# Mutating a minibinder against the antitoxin HicB

The starting design was a 65-residue minibinder that laid its first strand alongside a strand of the antitoxin HicB from Anaerobiospirillum thomasii. All structures and binding effects here were predicted, so experiments might show something different.

Target: MNINDYLIYGFKFEQEDLGFSVLPGEELHYGATQGDSYDEAYDMAQWFVRDVADSRFRDMEFMPKALPLTEGMVAVNIGVDSALKIMLRNVMVETRTKQVKLAKLMNIKPQAVTNILTFDKGTKIETLYHAFAVMGKPLQIGC

Starting binder: PRLRIKMGPRFPVQYRRVAFEVEIRGDEAEVTARLPDGTVERFTVDSTDPEAVEVALIAFVAARQ

The two are predicted to dock like this:
Amino acid sequence: MNINDYLIYGFKFEQEDLGFSVLPGEELHYGATQGDSYDEAYDMAQWFVRDVADSRFRDMEFMPKALPLTEGMVAVNIGVDSALKIMLRNVMVETRTKQVKLAKLMNIKPQAVTNILTFDKGTKIETLYHAFAVMGKPLQIGC
Amino acid sequence: PRLRIKMGPRFPVQYRRVAFEVEIRGDEAEVTARLPDGTVERFTVDSTDPEAVEVALIAFVAARQ
Repeated sequence: MNINDYLIYGFKFEQEDLGFSVLPGEELHYGATQGDSYDEAYDMAQWFVRDVADSRFRDMEFMPKALPLTEGMVAVNIGVDSALKIMLRNVMVETRTKQVKLAKLMNIKPQAVTNILTFDKGTKIETLYHAFAVMGKPLQIGC
Repeated sequence: PRLRIKMGPRFPVQYRRVAFEVEIRGDEAEVTARLPDGTVERFTVDSTDPEAVEVALIAFVAARQ
């Protein structure tokens, strides 16, 4: 599992009279978003990816890996923090580790695990690194 | 801008900062809406036509404008 598998997702932005109609790539399958400007459409596409991840995790399903971008797609970078949280969720699915169990493994309160998993909340890299390690799937950081 | 919805059995749609989850059940679409303030509302659209679903989602947002 590599962070580059979850960092950049391809979207089709179709310009309309006012703003953009935004369609997800094949790996995200269905749905739609939009924006009144390019910048808003891009922001909404970032949140579309996070909403898909939330829906998948509620069902204990893997978030799909990003596919290679095809011609004409916009590269939507969701940020390293969001990509790491998607990876963490996929490890929890793989290892069948629910939030209460992760809290016990990390010796923290369940609410702290909820915060770690929330996209709109920052998480220290040391905390994320520890979460992967206690599930037996340590992050390997290279350069 | 229009919501050019790619229909499926269950999928997200976002419009004007409202996050919808749409689930197709038979001839109806069941919708869960999460508003920016965290409020969650649910309703049903008596159609699975993409344009009818689009109109219903836009109307939902407009009613709370």

Binder P12 and Q14 formed backbone hydrogen bonds with target A32 and rested against F48 in a target helix. The binder's N-terminal loop ran past target E14, S21 and H29. Around this center, binder R10, R16, R17 and E21 formed salt bridges with target D59, D36, D43 and R58, respectively. Each mutant was made from, and compared with, the best design so far, called the baseline.

## The strands and their flanking loops

P12V+R16K changed a proline lying against target F48 and V52 and a loop arginine paired with target D36. The mutant was predicted to improve binding greatly and became the baseline. V12 added contact with target D51, while K16 kept the salt bridge. Valine may suit a strand better than proline, although neither mutation was tested alone.

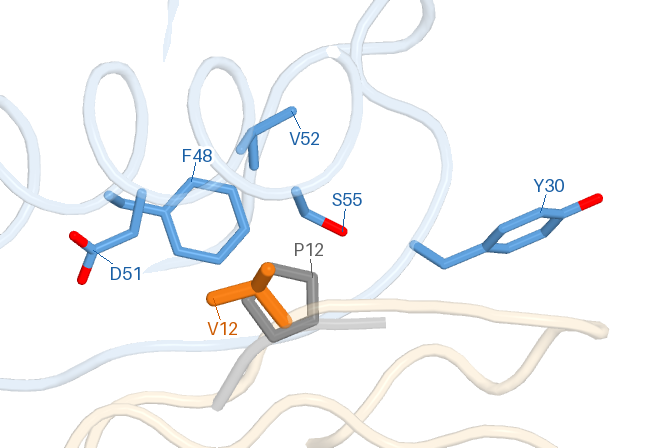
P12V near target F48, D51 and V52, with the old side chain gray, the new one orange and target residues blue. Dashes in these pictures mark polar contacts in a single prediction; a bond that most other predictions lack is treated as absent in the text.

F11L replaced a first-strand ring resting on target Y30 and G31. Predicted binding hardly moved, and the baseline stayed. Leucine reached both residues, suggesting that an aromatic ring was unnecessary.

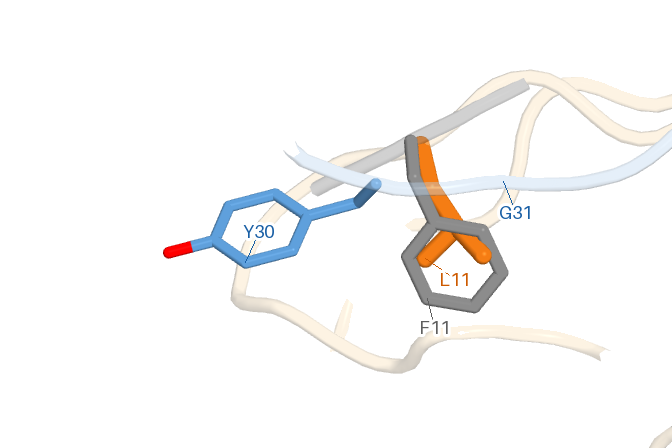
F11L beside target Y30 and G31.

A19S altered a second-strand alanine that only grazed target D51. It was predicted to improve binding and was carried forward. The new hydroxyl hydrogen-bonded to that aspartate, probably giving the acidic group a better partner than a methyl.

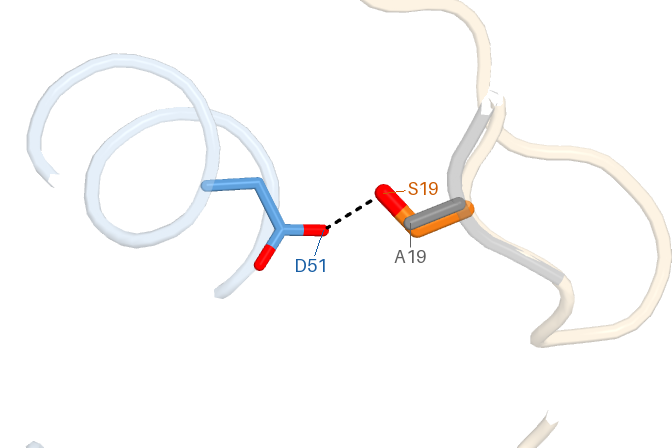
A19S beside target D51.

V12H+V13W replaced the valine against target F48, D51 and V52, and its neighbor, which skimmed target G31 and A32. The pair was predicted to impair binding severely and was dropped. H12 gained a backbone hydrogen bond to target Y30 but lost D51, and W13 met target A32. Histidine may fit poorly against the hydrophobic patch, or tryptophan may be too bulky.

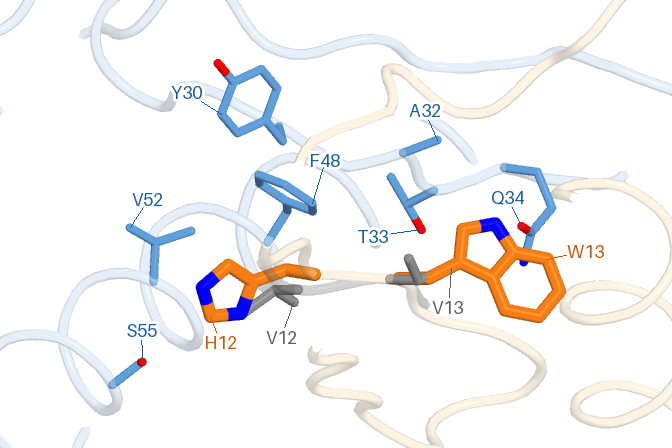
V12H+V13W near target Y30, A32, F48 and V52.

P1G+V12P changed the terminal proline, then touching target G19, F20 and Q34 through D36, and the same central valine. A large loss of binding was predicted, so the baseline stood. G1 made backbone hydrogen bonds with target L18 and Q34 through D36, while P12 lost target D51. This fitted a preference for valine at position 12 without isolating it.

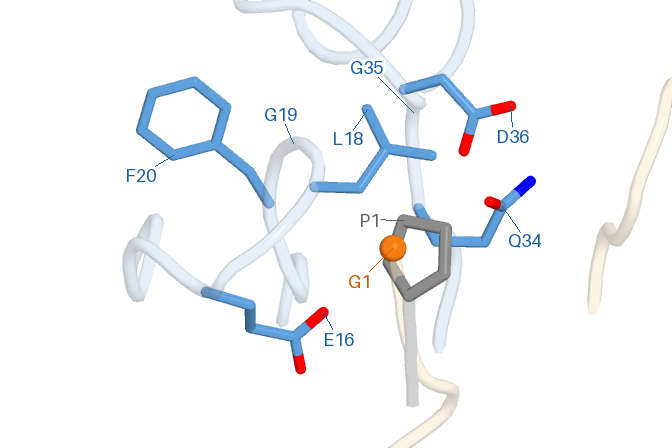
P1G near target L18, Q34, G35 and D36.

F11A removed the ring lying on target Y30 and G31. Computed binding was essentially unchanged, and F11 was retained. Alanine still touched target Y30, so the lost G31 contact apparently mattered little.

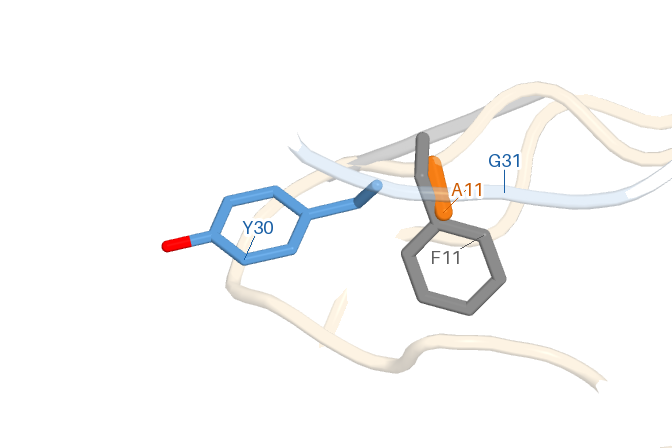
F11A beside target Y30 and G31.

## The rim of the interface

I5S+E21Q altered a loop isoleucine that brushed target G31 and A32, and the second-strand glutamate bonded to target S55 and R58. Together they were predicted to impair binding sharply and were discarded. S5 had no lasting contact. Q21 hydrogen-bonded to target R58 but gave up the salt bridge and the hydrogen bond to S55. Losing the charge pair was a plausible cause, though the isoleucine could also have mattered.

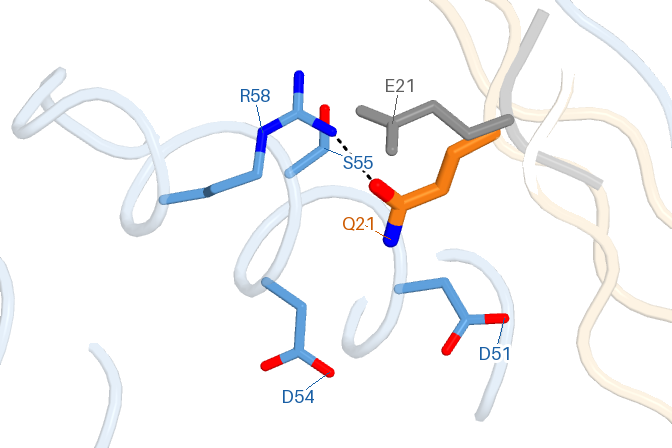
E21Q near target S55 and R58.

F11K put lysine in place of the ring against target Y30 and G31. Predicted binding fell steeply, and the mutant was set aside. K11 touched only target Y30, and the binder's N-terminus lost some contacts. Since alanine had tolerated losing target G31, the likelier problem was the positive charge, placed next to binder R10.

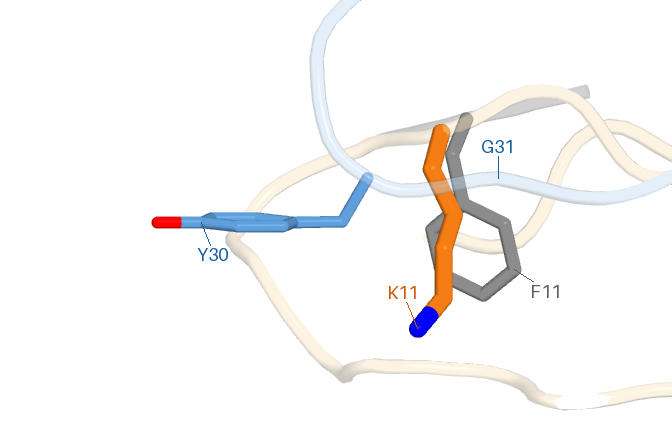
F11K beside target Y30 and G31.

G8N+R17I changed two loop residues: a glycine in faint contact with target Y30, and an arginine that paired with target D43 and leaned on M44. This mutant was predicted to impair binding greatly and was not kept. N8 reached target H29, I17 had no stable partner, and binder K6 lost its backbone bond to target G31. Either the arginine's contacts or the glycine's flexibility may have been missed.

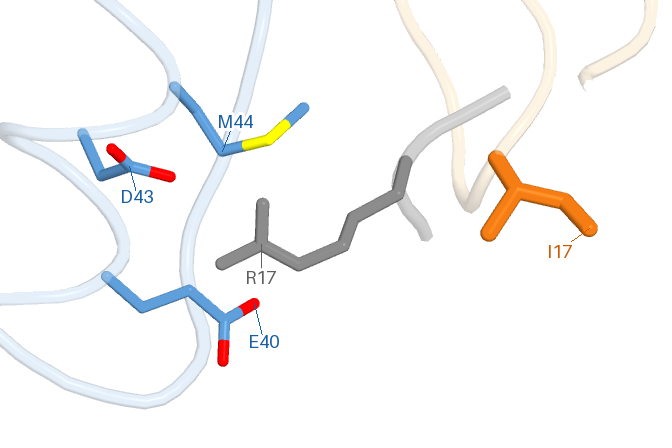
R17I near target E40, D43 and M44.

R4M+M7V replaced a loop arginine, which bridged to target E14 and E16 and touched S21 and L23, and a methionine grazing target Y30. Binding was predicted to stay level, leaving the baseline in place. M4 kept the packing without the salt bridges, and V7 remained peripheral. Those charge pairs seemed to add little, perhaps because water competed for them.

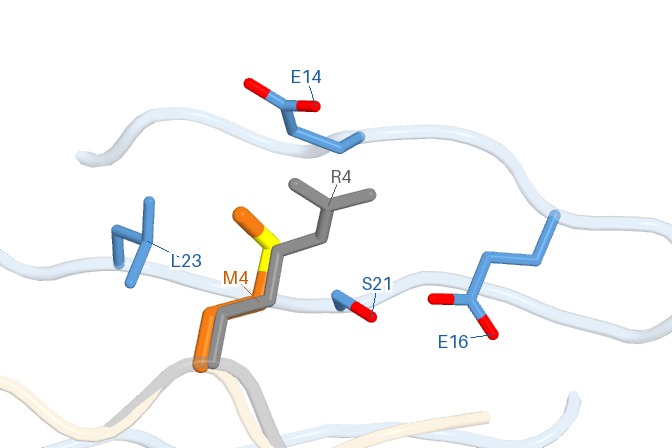
R4M near target E14, E16, S21 and L23.

## The first strand and the N-terminal loop

Q14S shortened a glutamine that hydrogen-bonded to target T33, D51 and the W47 backbone and lay against M44 and F48. The mutation was predicted to improve binding and joined the baseline. Serine kept the strand pairing, the target F48 contact and the D51 hydrogen bond. Elsewhere, binder K16 gained a salt bridge to target E40 and binder I5 settled against target A32, while binder P1 loosened. The smaller side chain may have let the binder seat better overall.

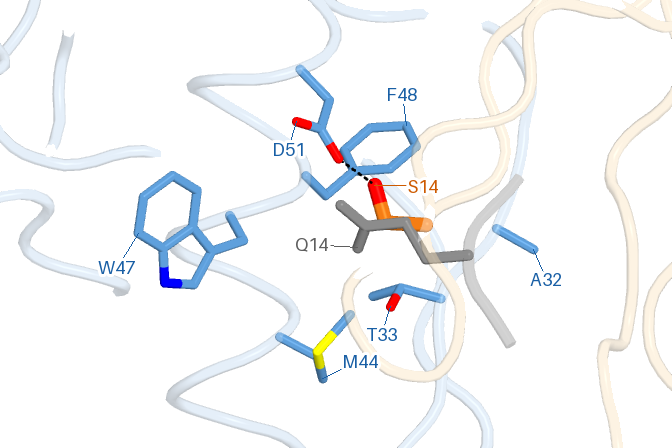
Q14S among target T33, M44, W47, F48 and D51.

S14Q+V18T changed that serine, next to target F48 and D51, and a second-strand valine just within reach of the same aspartate. The combination was predicted to impair binding and was dropped. Q14 recovered its former contacts, T18 made no lasting ones, and binder K16 lost target E40. The reversion could explain the decline, leaving threonine's share unknown.

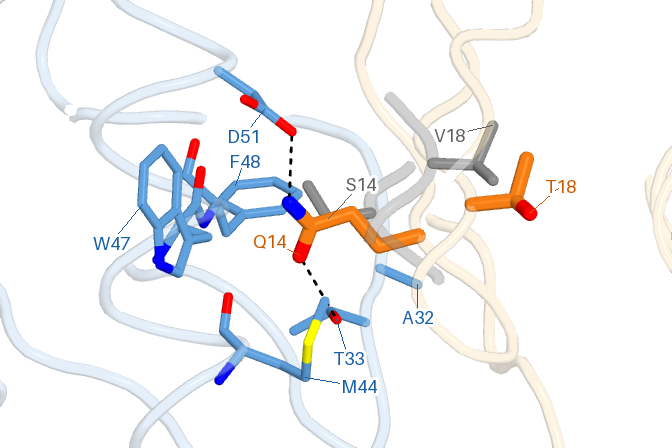
S14Q+V18T near target T33, M44, F48 and D51.

L3I reshaped a loop leucine lying along target A32, T33 and Q34. No clear change in binding was predicted, and leucine stayed. Isoleucine held only target Q34, while binder K6 gained a possibly compensating salt bridge to target E26.

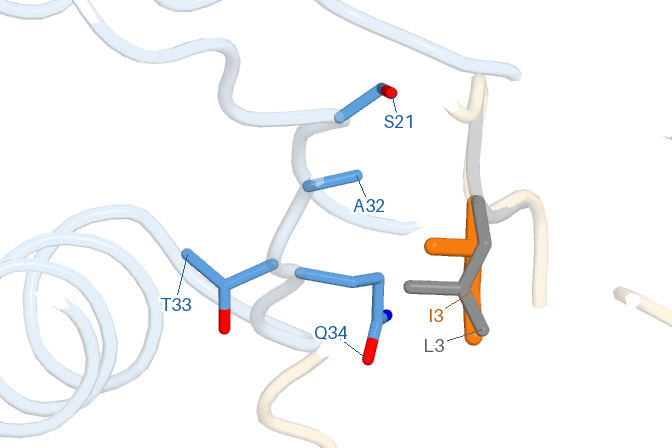
L3I near target A32, T33 and Q34.

F11A, now on the S14 baseline, again removed the ring from target Y30 and G31. It was predicted to leave binding about the same and was not adopted. Alanine kept target Y30, and binder I5 picked up target G31, again suggesting that bulk was dispensable here.

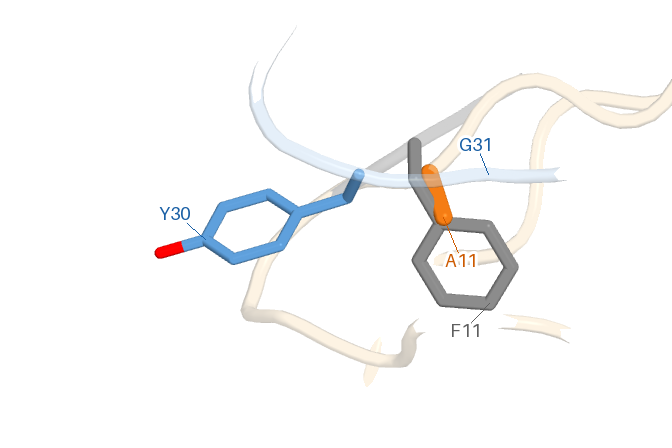
F11A next to target Y30 and G31.

S14Y+Y15F enlarged the serine bonded to target D51 and took the hydroxyl off a tyrosine resting on target Q34. Predicted binding weakened, so neither was kept. Y14 spread across target M44, W47, F48 and D51 without the hydrogen bond to the aspartate, and binder K16 lost target E40. F15 kept its contact, making bulk at position 14 the likelier cause.

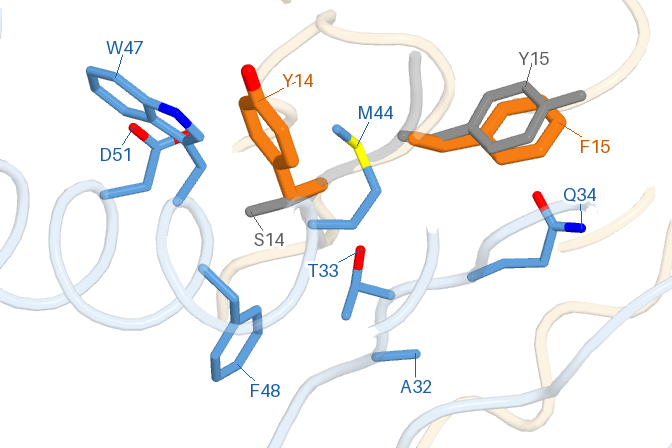
S14Y+Y15F near target Q34, M44, W47, F48 and D51.

S14G+S19T changed both serines beside target D51, the first of which also touched F48. They were predicted to impair binding, and the baseline held. G14 kept only backbone bonds, T19 hydrogen-bonded to target D51, and binder K16 again lost target E40. Glycine may have been too small or flexible for the strand, though threonine's effect was not separated.

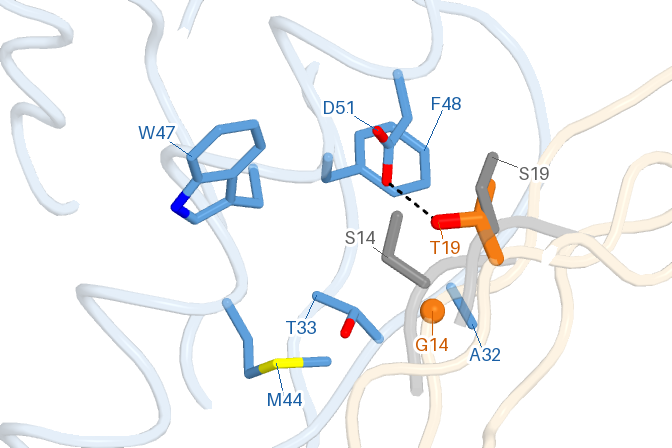
S14G+S19T near target A32, T33, F48 and D51.

P1G+E51D altered the terminal proline, by now only brushing target Q34, and a binder helix glutamate with no regular target partner. The predicted effect on binding was neutral, and neither was carried forward. G1 formed backbone bonds with target L18 and Q34 through D36, while binder D51 stayed out of contact. Bonds at a mobile terminus may be worth little, which pointed toward V12P as the cause of the earlier P1G+V12P loss.

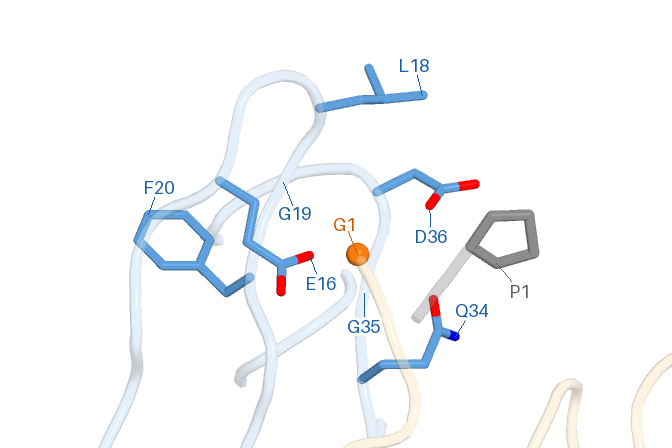
P1G near target L18, Q34, G35 and D36, with the old binder laid onto the new pose.

L3Y replaced the leucine along target A32, T33 and Q34 with an aromatic residue. It was predicted to impair binding and was rejected. Tyrosine touched target S21 and Q34, while binder R4 lost target S21 and E14. The ring may have displaced the loop, but contacts alone did not explain the result, since similar losses had been tolerated.

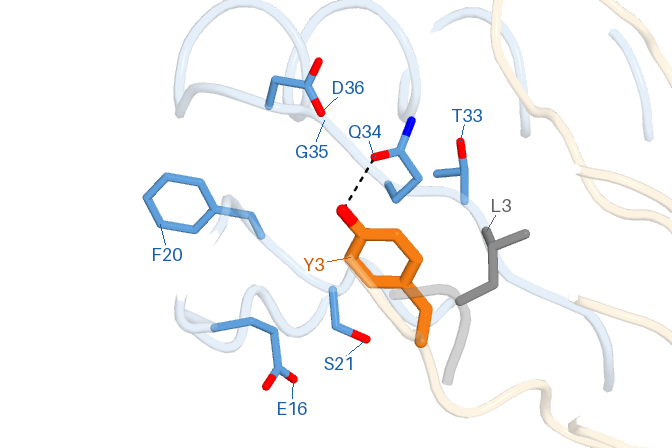
L3Y near target S21, T33 and Q34.

## The whole interface

The best design carried P12V+Q14S+R16K+A19S. It was predicted to bind far better than the start, with a confidently modelled interface.

Final binder: PRLRIKMGPRFVVSYKRVSFEVEIRGDEAEVTARLPDGTVERFTVDSTDPEAVEVALIAFVAARQ

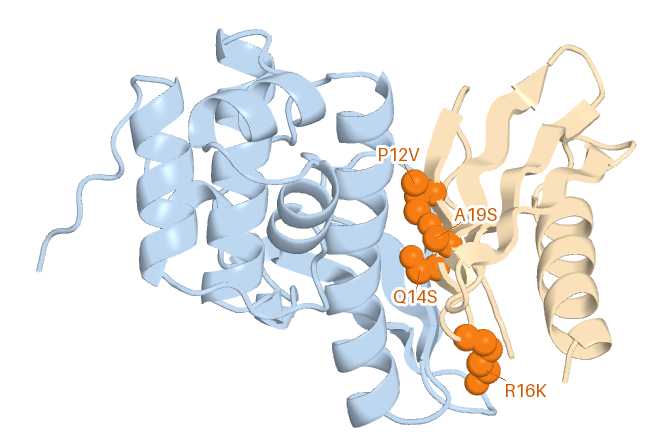
The final complex, with the target pale blue, the binder pale orange and side chains that differ from the start as orange spheres.

The predictions favored a binder strand paired with target A32 through positions 12 and 14. They preferred valine at 12, against target F48 and V52, although it was never tested alone. The clearest gains came from small hydroxyl side chains, serine at 14 and at 19, beside target D51. Around this center, the favored binder had lysine at 16 for target D36 and E40, arginine at 17 by target M44, and glutamate at 21 for target S55 and R58, each supported only by paired mutations.

Binder position 3 accepted leucine or isoleucine, and position 11 accepted nonpolar residues large or small. The predictions argued against tyrosine at 3, lysine at 11 and glutamine at 14. Less directly, they disfavored proline or histidine at 12, tyrosine or glycine at 14, and removing the charges at 17 and 21.